The target was a DNA-binding XRE family transcriptional regulator from Gluconacetobacter.

Target sequence (residues named without a prefix): MFNRIGLFRAERGLTRKALADLVDVNPQTIGFLERGDYKPSLELALKIAQVFDVPVEIIFSLEPFETISTMLQGKTGT

Starting antibody Fv (heavy chain H:, light chain L:, each numbered sequentially): VH: QVQLQESGAEVMKPGASVKISCKATGYTFSRHFMEWMKQRPGGGLEYIGEIQIRFNKAYYNEKFKGKATFTADTSSNTAYMQLSSLTSEDSAVYYCARSSLFIDYWGQGTTLTVSS VL: DIELTQSPATLSVTPGDSVSLSCRASQSISESLHWYQQKSHEPPRLLIKYASALESGIPSRFSGSGSGTDFTLSINSVETEDFGMYFCGQSFKLPRTFGGGTKLEIK

The two are predicted to dock like this:
Amino acid sequence: MFNRIGLFRAERGLTRKALADLVDVNPQTIGFLERGDYKPSLELALKIAQVFDVPVEIIFSLEPFETISTMLQGKTGT
Amino acid sequence: QVQLQESGAEVMKPGASVKISCKATGYTFSRHFMEWMKQRPGGGLEYIGEIQIRFNKAYYNEKFKGKATFTADTSSNTAYMQLSSLTSEDSAVYYCARSSLFIDYWGQGTTLTVSS
Amino acid sequence: DIELTQSPATLSVTPGDSVSLSCRASQSISESLHWYQQKSHEPPRLLIKYASALESGIPSRFSGSGSGTDFTLSINSVETEDFGMYFCGQSFKLPRTFGGGTKLEIK
């Protein structure tokens, strides 16, 4: 499973602790998620997506990500 | 159609405070962030900070800590920026802007003039 | 803070010319670079998001390219309505920062 947690967390100026507090987990869980050592529940994935105000498929994927620009155009153009 | 309507131009004396409003229409106010920018005549854009409406959490650029304060009123879909202890350096156009992944819509701008 | 350096500061062109505007970041920002147009007495308007994705309603003569540190906005066959200021802005890391702008003016 691939993720953009580290990317979006940096974009919003959130530490792992700050993100963990917002989604009610410990900071180590965020670290494990970022490294791909842990697969989140659907609820946790949706909560994380809400923090960044993105569709969940932009931040989590079973396949390697396409560029954000491609995914944004595919969503509006498909 | 997303619209951000800012309050009218302000002429203020040094040392005063001003509160600029940004009324949002055409979208769910709490689903996006509201950002604030400063633009001096002939100058570039400076990011002041943002408020994450859903979480009622603000981030301030270090340059503007103590100068700017952000609030939001979800009942009126209005974001506010207060600027305190005004000086001539605060004379500029101030924009509110909606964002999520990027800034997509800007208010019309509020001109602030600080003169003695 | 991530510094964005735009060049040139001014481009003087005749309508019909094709131009390229440069934006260089002080560190890699991946594709988190956006292009804005600002005409006289107007707020900025989003043209290009994430380096290359054209915003809805923007003419296809605008295009963007680049990733990492070097980014380009291209205008194929400049029209009279295109004159004004162009800013790049990054969303990779807070605080958000903008380039100093490129003024596109009639020769």

All structures and effects on binding were computed with a model, and none was measured.

## Variant 1: H:F102P

H:F102P replaced a CDR-H3 ring that grazed target L72. Predicted binding was about the same, and the starting design remained the running best. Proline made no lasting contact. H:S100 gained a hydrogen bond to D53, perhaps offsetting the loss of the H:E50 salt bridge to R12 and of L:Y50 packing against S69.

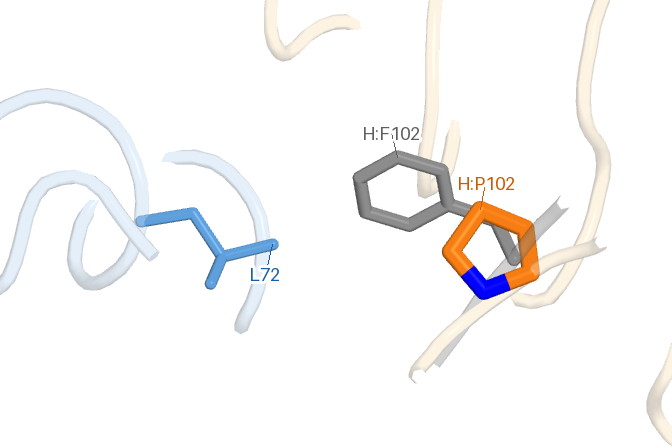
H:F102P beside L72, with the old side chain gray, the new one orange and target residues blue. Dashes in these pictures mark polar contacts in a single prediction; the description keeps to bonds found in a majority of the models.

## Variant 2: L:E31W and L:A53H

L:E31 in CDR-L1 lightly touched T67, I68 and S69, while L:A53 in CDR-L2 rested against S69 and Q73. With tryptophan and histidine in their places, predicted affinity fell sharply. The model could not place the antibody reliably. The larger rings may have crowded this stretch of the target, though neither mutation was tested alone.

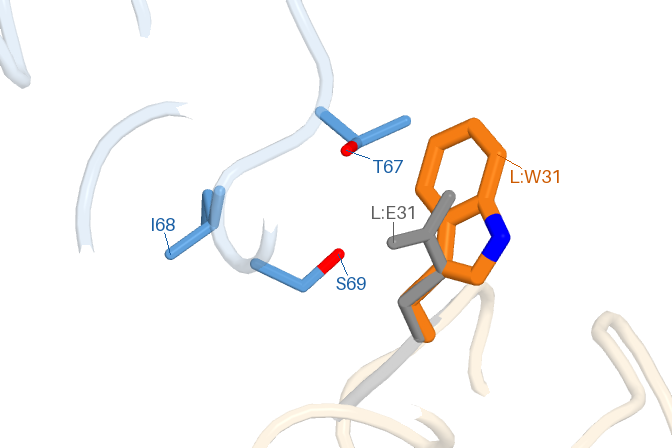
L:E31W laid onto the earlier design's pose, with T67, I68 and S69.

## Variant 3: H:S100D

H:S100D altered a CDR-H3 serine that made a backbone hydrogen bond to R12 and lay against D53. The variant was a far poorer predicted binder. No dependable pose emerged, but repulsion between the new carboxylate and D53 was a plausible cause.

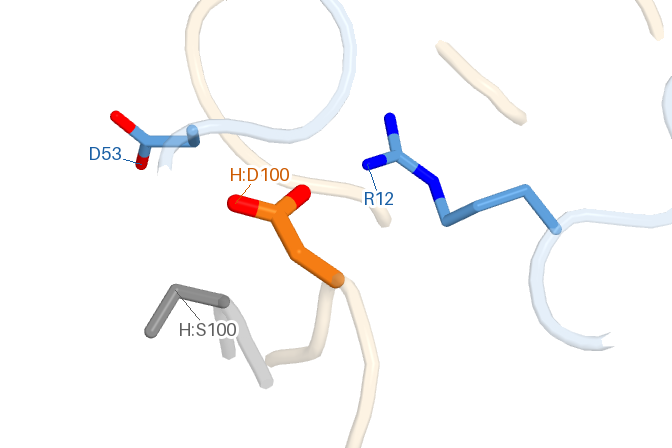
H:S100D with target R12 and D53.

## Variant 4: L:F92Y

L:F92Y added a hydroxyl to a CDR-L3 ring that brushed E11. The predicted effect was neutral, and the mutation was not kept. Tyrosine only skimmed A10 and E11, suggesting that its hydroxyl found no useful partner. Elsewhere, L:K49 lost its packing against L72.

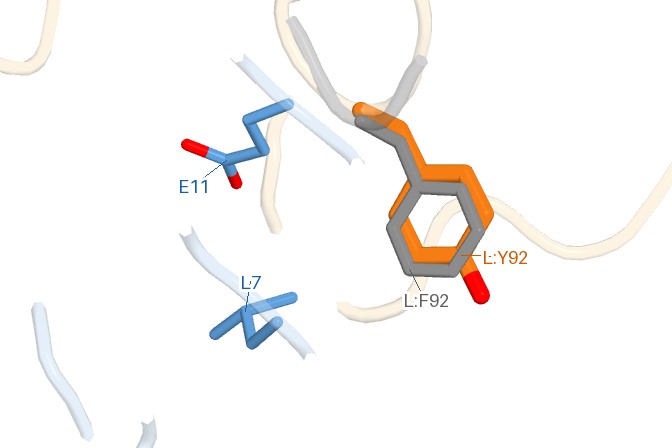
L:F92Y with target L7 and E11.

## Variant 5: H:H32K

In CDR-H1, H:H32K replaced a histidine in marginal contact with D53. This variant came out ahead in the prediction and became the running best. Lysine formed a salt bridge with D53, probably because it is longer than histidine and more reliably charged.

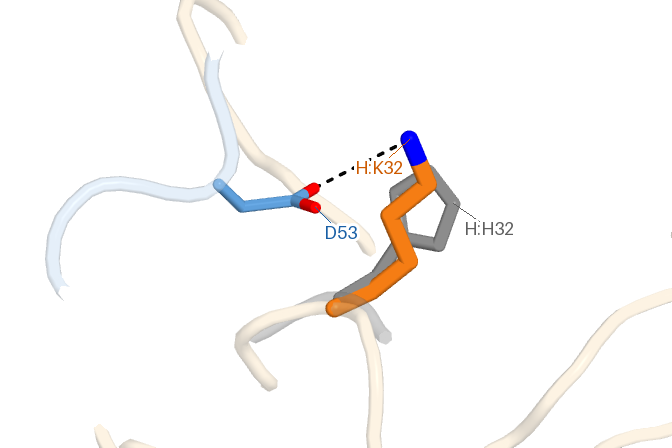
H:H32K with target D53.

## Variant 6: L:L94M

L:L94M changed a CDR-L3 leucine lying against R12 and G13. Predicted affinity rose, and the mutation joined H:H32K in the running best. Methionine kept both contacts, added E11 and made a backbone-to-backbone hydrogen bond with A10, although L:S32 lost its hydrogen bond to E11. The flexible, unbranched side chain may have let the loop settle closer to the end of this target helix.

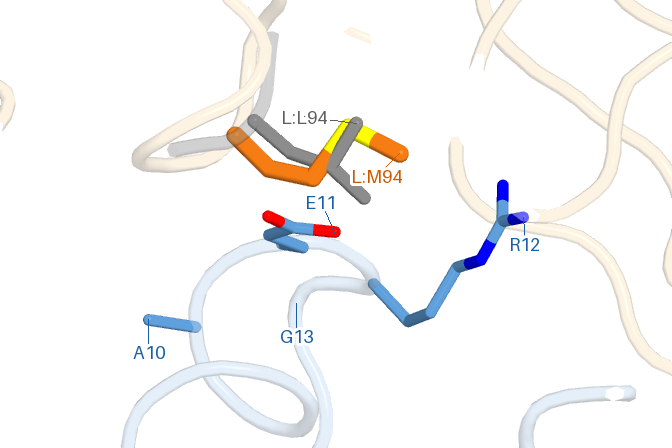
L:L94M with target A10, E11, R12 and G13.

## Variant 7: H:F33L

H:F33L removed a CDR-H1 ring that packed against R12 and F52. Predicted binding was weaker than for the running best. Leucine still met R12 but no longer reached F52. H:E35 and H:E50 lost their salt bridges to R12, and L:M94 its bond to A10, while H:Q52 gained a hydrogen bond to the V51 backbone. The flat ring had probably helped hold R12 beside its acidic partners.

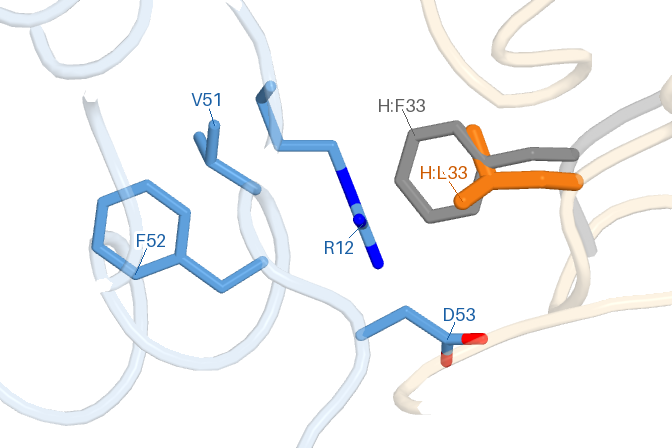
H:F33L with target R12, V51, F52 and D53.

## Variant 8: H:L101Y and L:A53V

These mutations enlarged H:L101 in CDR-H3, which sat against F8 and V54, and L:A53, which sat against S69 and Q73. The pair came out far behind in the prediction, with no trustworthy model of the complex. Either site may have been too tight for the added bulk, and their effects could not be separated.

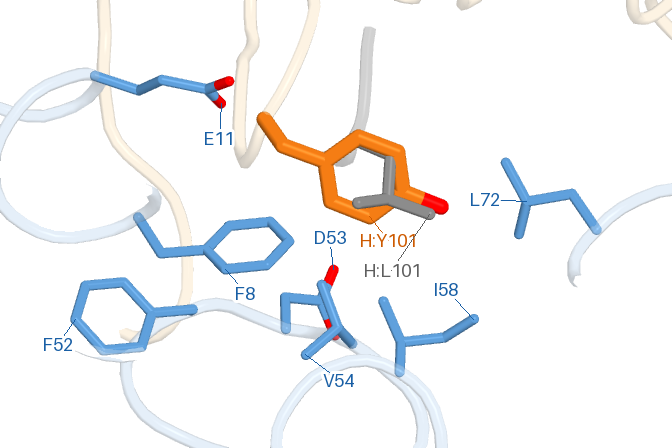
H:L101Y with target F8, E11, F52, D53, V54, I58 and L72.

## Variant 9: L:A53T

L:A53T changed only the alanine facing S69 and Q73. The predicted effect was negative. Threonine packed against S69 and hydrogen-bonded to its backbone, but gave up Q73. L:S52 also lost its backbone hydrogen bond to Q73, while L:S32 regained its bond to E11. The helix face seemed to leave little room beyond a methyl group, consistent with the variants carrying histidine or valine here.

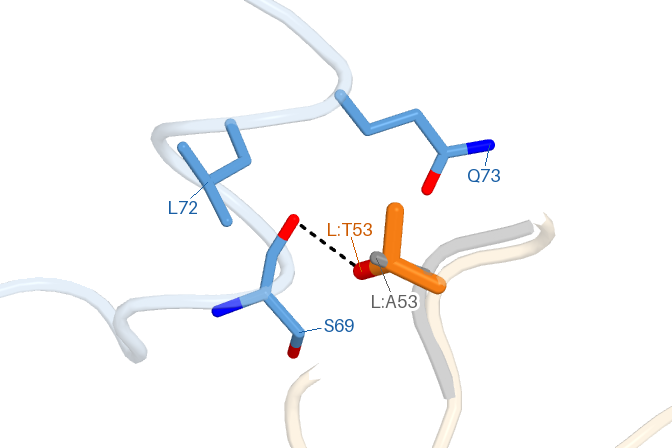
L:A53T with target S69, L72 and Q73.

## Variant 10: L:F92Y

L:F92Y was tried again, now in a running best whose phenylalanine leaned on target L7. Predicted affinity hardly moved, and phenylalanine stayed. Tyrosine made the same contact, presumably through the ring the two residues share.

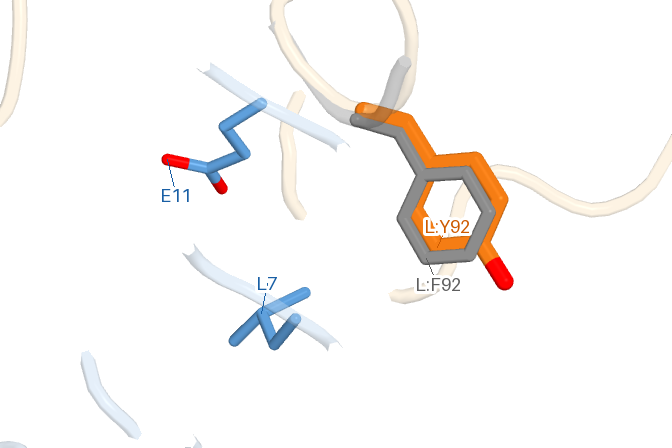
L:F92Y with target L7 and E11.

## Variant 11: H:R54L

H:R54L replaced a CDR-H2 arginine that lay along Q50. Predicted binding was much weaker. Leucine still touched Q50, but H:F33 lost F52 and L:M94 lost its backbone bond to A10. The local contact did not explain so large a drop, though the losses elsewhere suggested a shift in how the antibody sat.

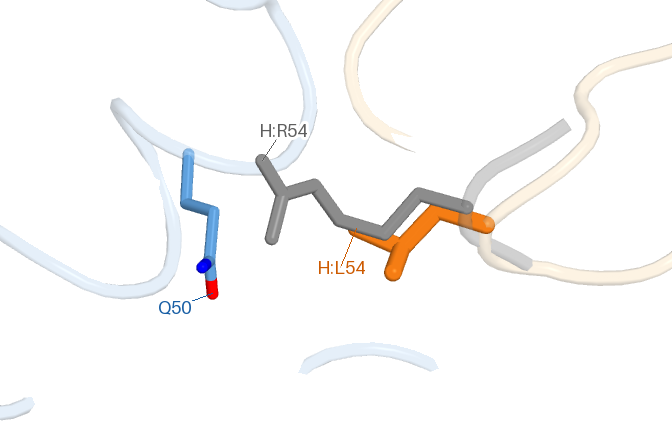
H:R54L with target Q50.

## Variant 12: H:Y59R and L:S32R

Arginines replaced H:Y59 in CDR-H2, which covered G13, and L:S32 in CDR-L1, which just reached target L7. The result was a poorer predicted binder. H:R59 lay against target L14 instead, and L:R32 packed against L7 and E11, forming a salt bridge with the latter. H:S99 gained a hydrogen bond to R12, while L:F92 lost L7. The lost aromatic packing may have outweighed the new polar bonds, but neither mutation could be singled out.

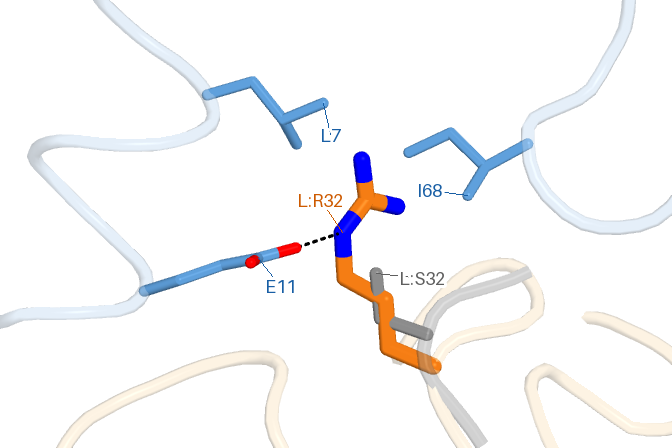
L:S32R with target L7, E11 and I68.

## Variant 13: H:K57I and L:S52A

H:K57I replaced a CDR-H2 lysine with no stable target contact, and L:S52A a CDR-L2 serine that hydrogen-bonded to S69 and, through its backbone, to Q73. Predicted binding was stronger, and both mutations entered the running best. Isoleucine packed against target L22, H:Q52 gained a hydrogen bond to the V51 backbone, and alanine merely grazed S69 and Q73. The added hydrophobic contact offered a likely explanation, although the gain belonged to the pair.

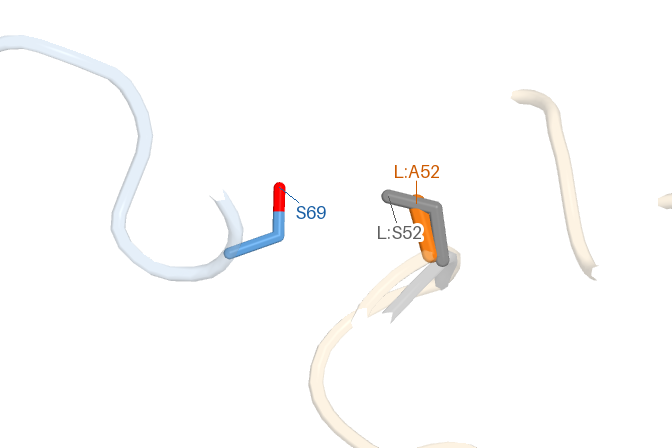
L:S52A with target S69.

## Variant 14: H:R31K

H:R31K shortened a CDR-H1 side chain that formed a salt bridge with D53. The variant came out level in the prediction, and arginine was retained. Lysine scarcely reached D53, so this bridge may have been dispensable with H:K32 already pairing with the same carboxylate.

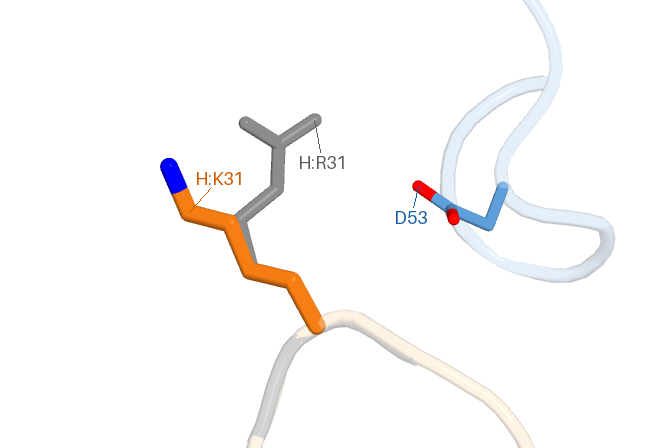
H:R31K with target D53.

## Variant 15: L:K93V

L:K93V put a small hydrophobic residue in place of a CDR-L3 lysine that brushed A10. Predicted affinity was essentially unchanged, and the running best stood. Valine touched A10 just as lightly, suggesting that the side chain contributed little.

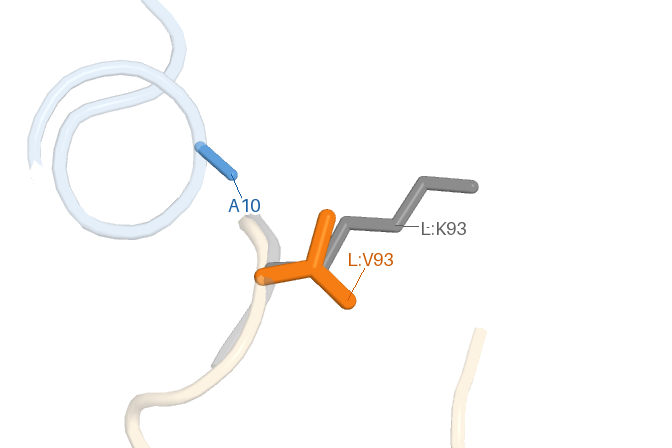
L:K93V with target A10.

## Variant 16: L:K93T

L:K93T exchanged the same lysine near A10 for a small polar residue. The variant was neither a better nor a poorer predicted binder and was set aside. Threonine also made only glancing contact with A10, as expected of a position at the rim of the interface.

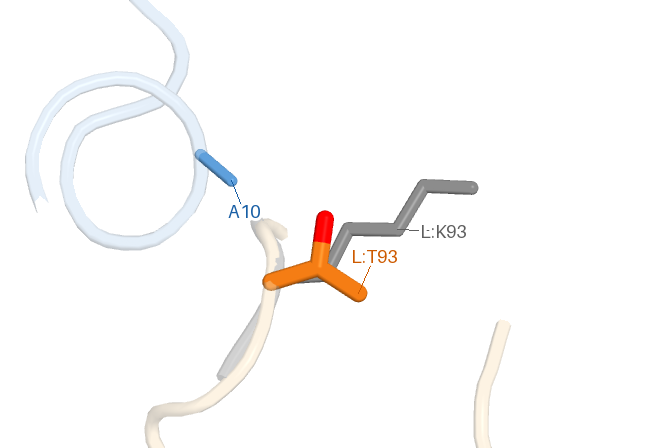
L:K93T with target A10.

## The resulting design

The overall best was variant 13, carrying H:H32K, H:K57I, L:S52A and L:L94M. It was a far better predicted binder than the starting design, and its interface was modelled with moderate confidence.

Final sequence: VH: QVQLQESGAEVMKPGASVKISCKATGYTFSRKFMEWMKQRPGGGLEYIGEIQIRFNIAYYNEKFKGKATFTADTSSNTAYMQLSSLTSEDSAVYYCARSSLFIDYWGQGTTLTVSS VL: DIELTQSPATLSVTPGDSVSLSCRASQSISESLHWYQQKSHEPPRLLIKYAAALESGIPSRFSGSGSGTDFTLSINSVETEDFGMYFCGQSFKMPRTFGGGTKLEIK

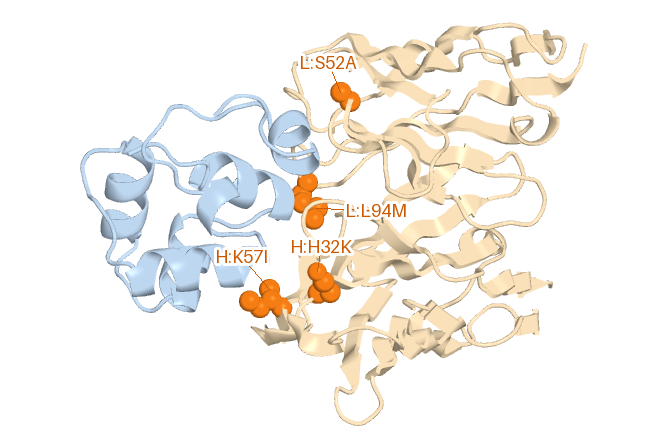
The whole final complex, with the target pale blue, the binder pale orange and the side chains that differ from the start as orange spheres.

## What the target wanted from a binder

The predictions favored complementary charge around two target residues. R12 was held by the acidic H:E35 and H:E50 and the aromatic H:F33. D53 was suited by a positive side chain at H:32 and the small, neutral H:S100, while H:31 accepted arginine or lysine.

Hydrophobic packing surrounded these sites in the model, with H:L101 on F8 and V54, H:F55 and H:I57 on L22, and the flexible L:M94 along E11 to G13. L:Y50 and a small L:A53 met the helix spanning I68 to Q73, whose start hydrogen-bonded to L:E31. The mutations tried at H:102, L:92 and L:93 made little predicted difference.

The predictions disfavored an acid at H:100, leucine in place of H:F33 or H:R54, and added bulk at L:53. Large aromatic residues at L:31 or H:101 and arginines at H:59 and L:32 also warranted caution, though they were tested only in double mutants.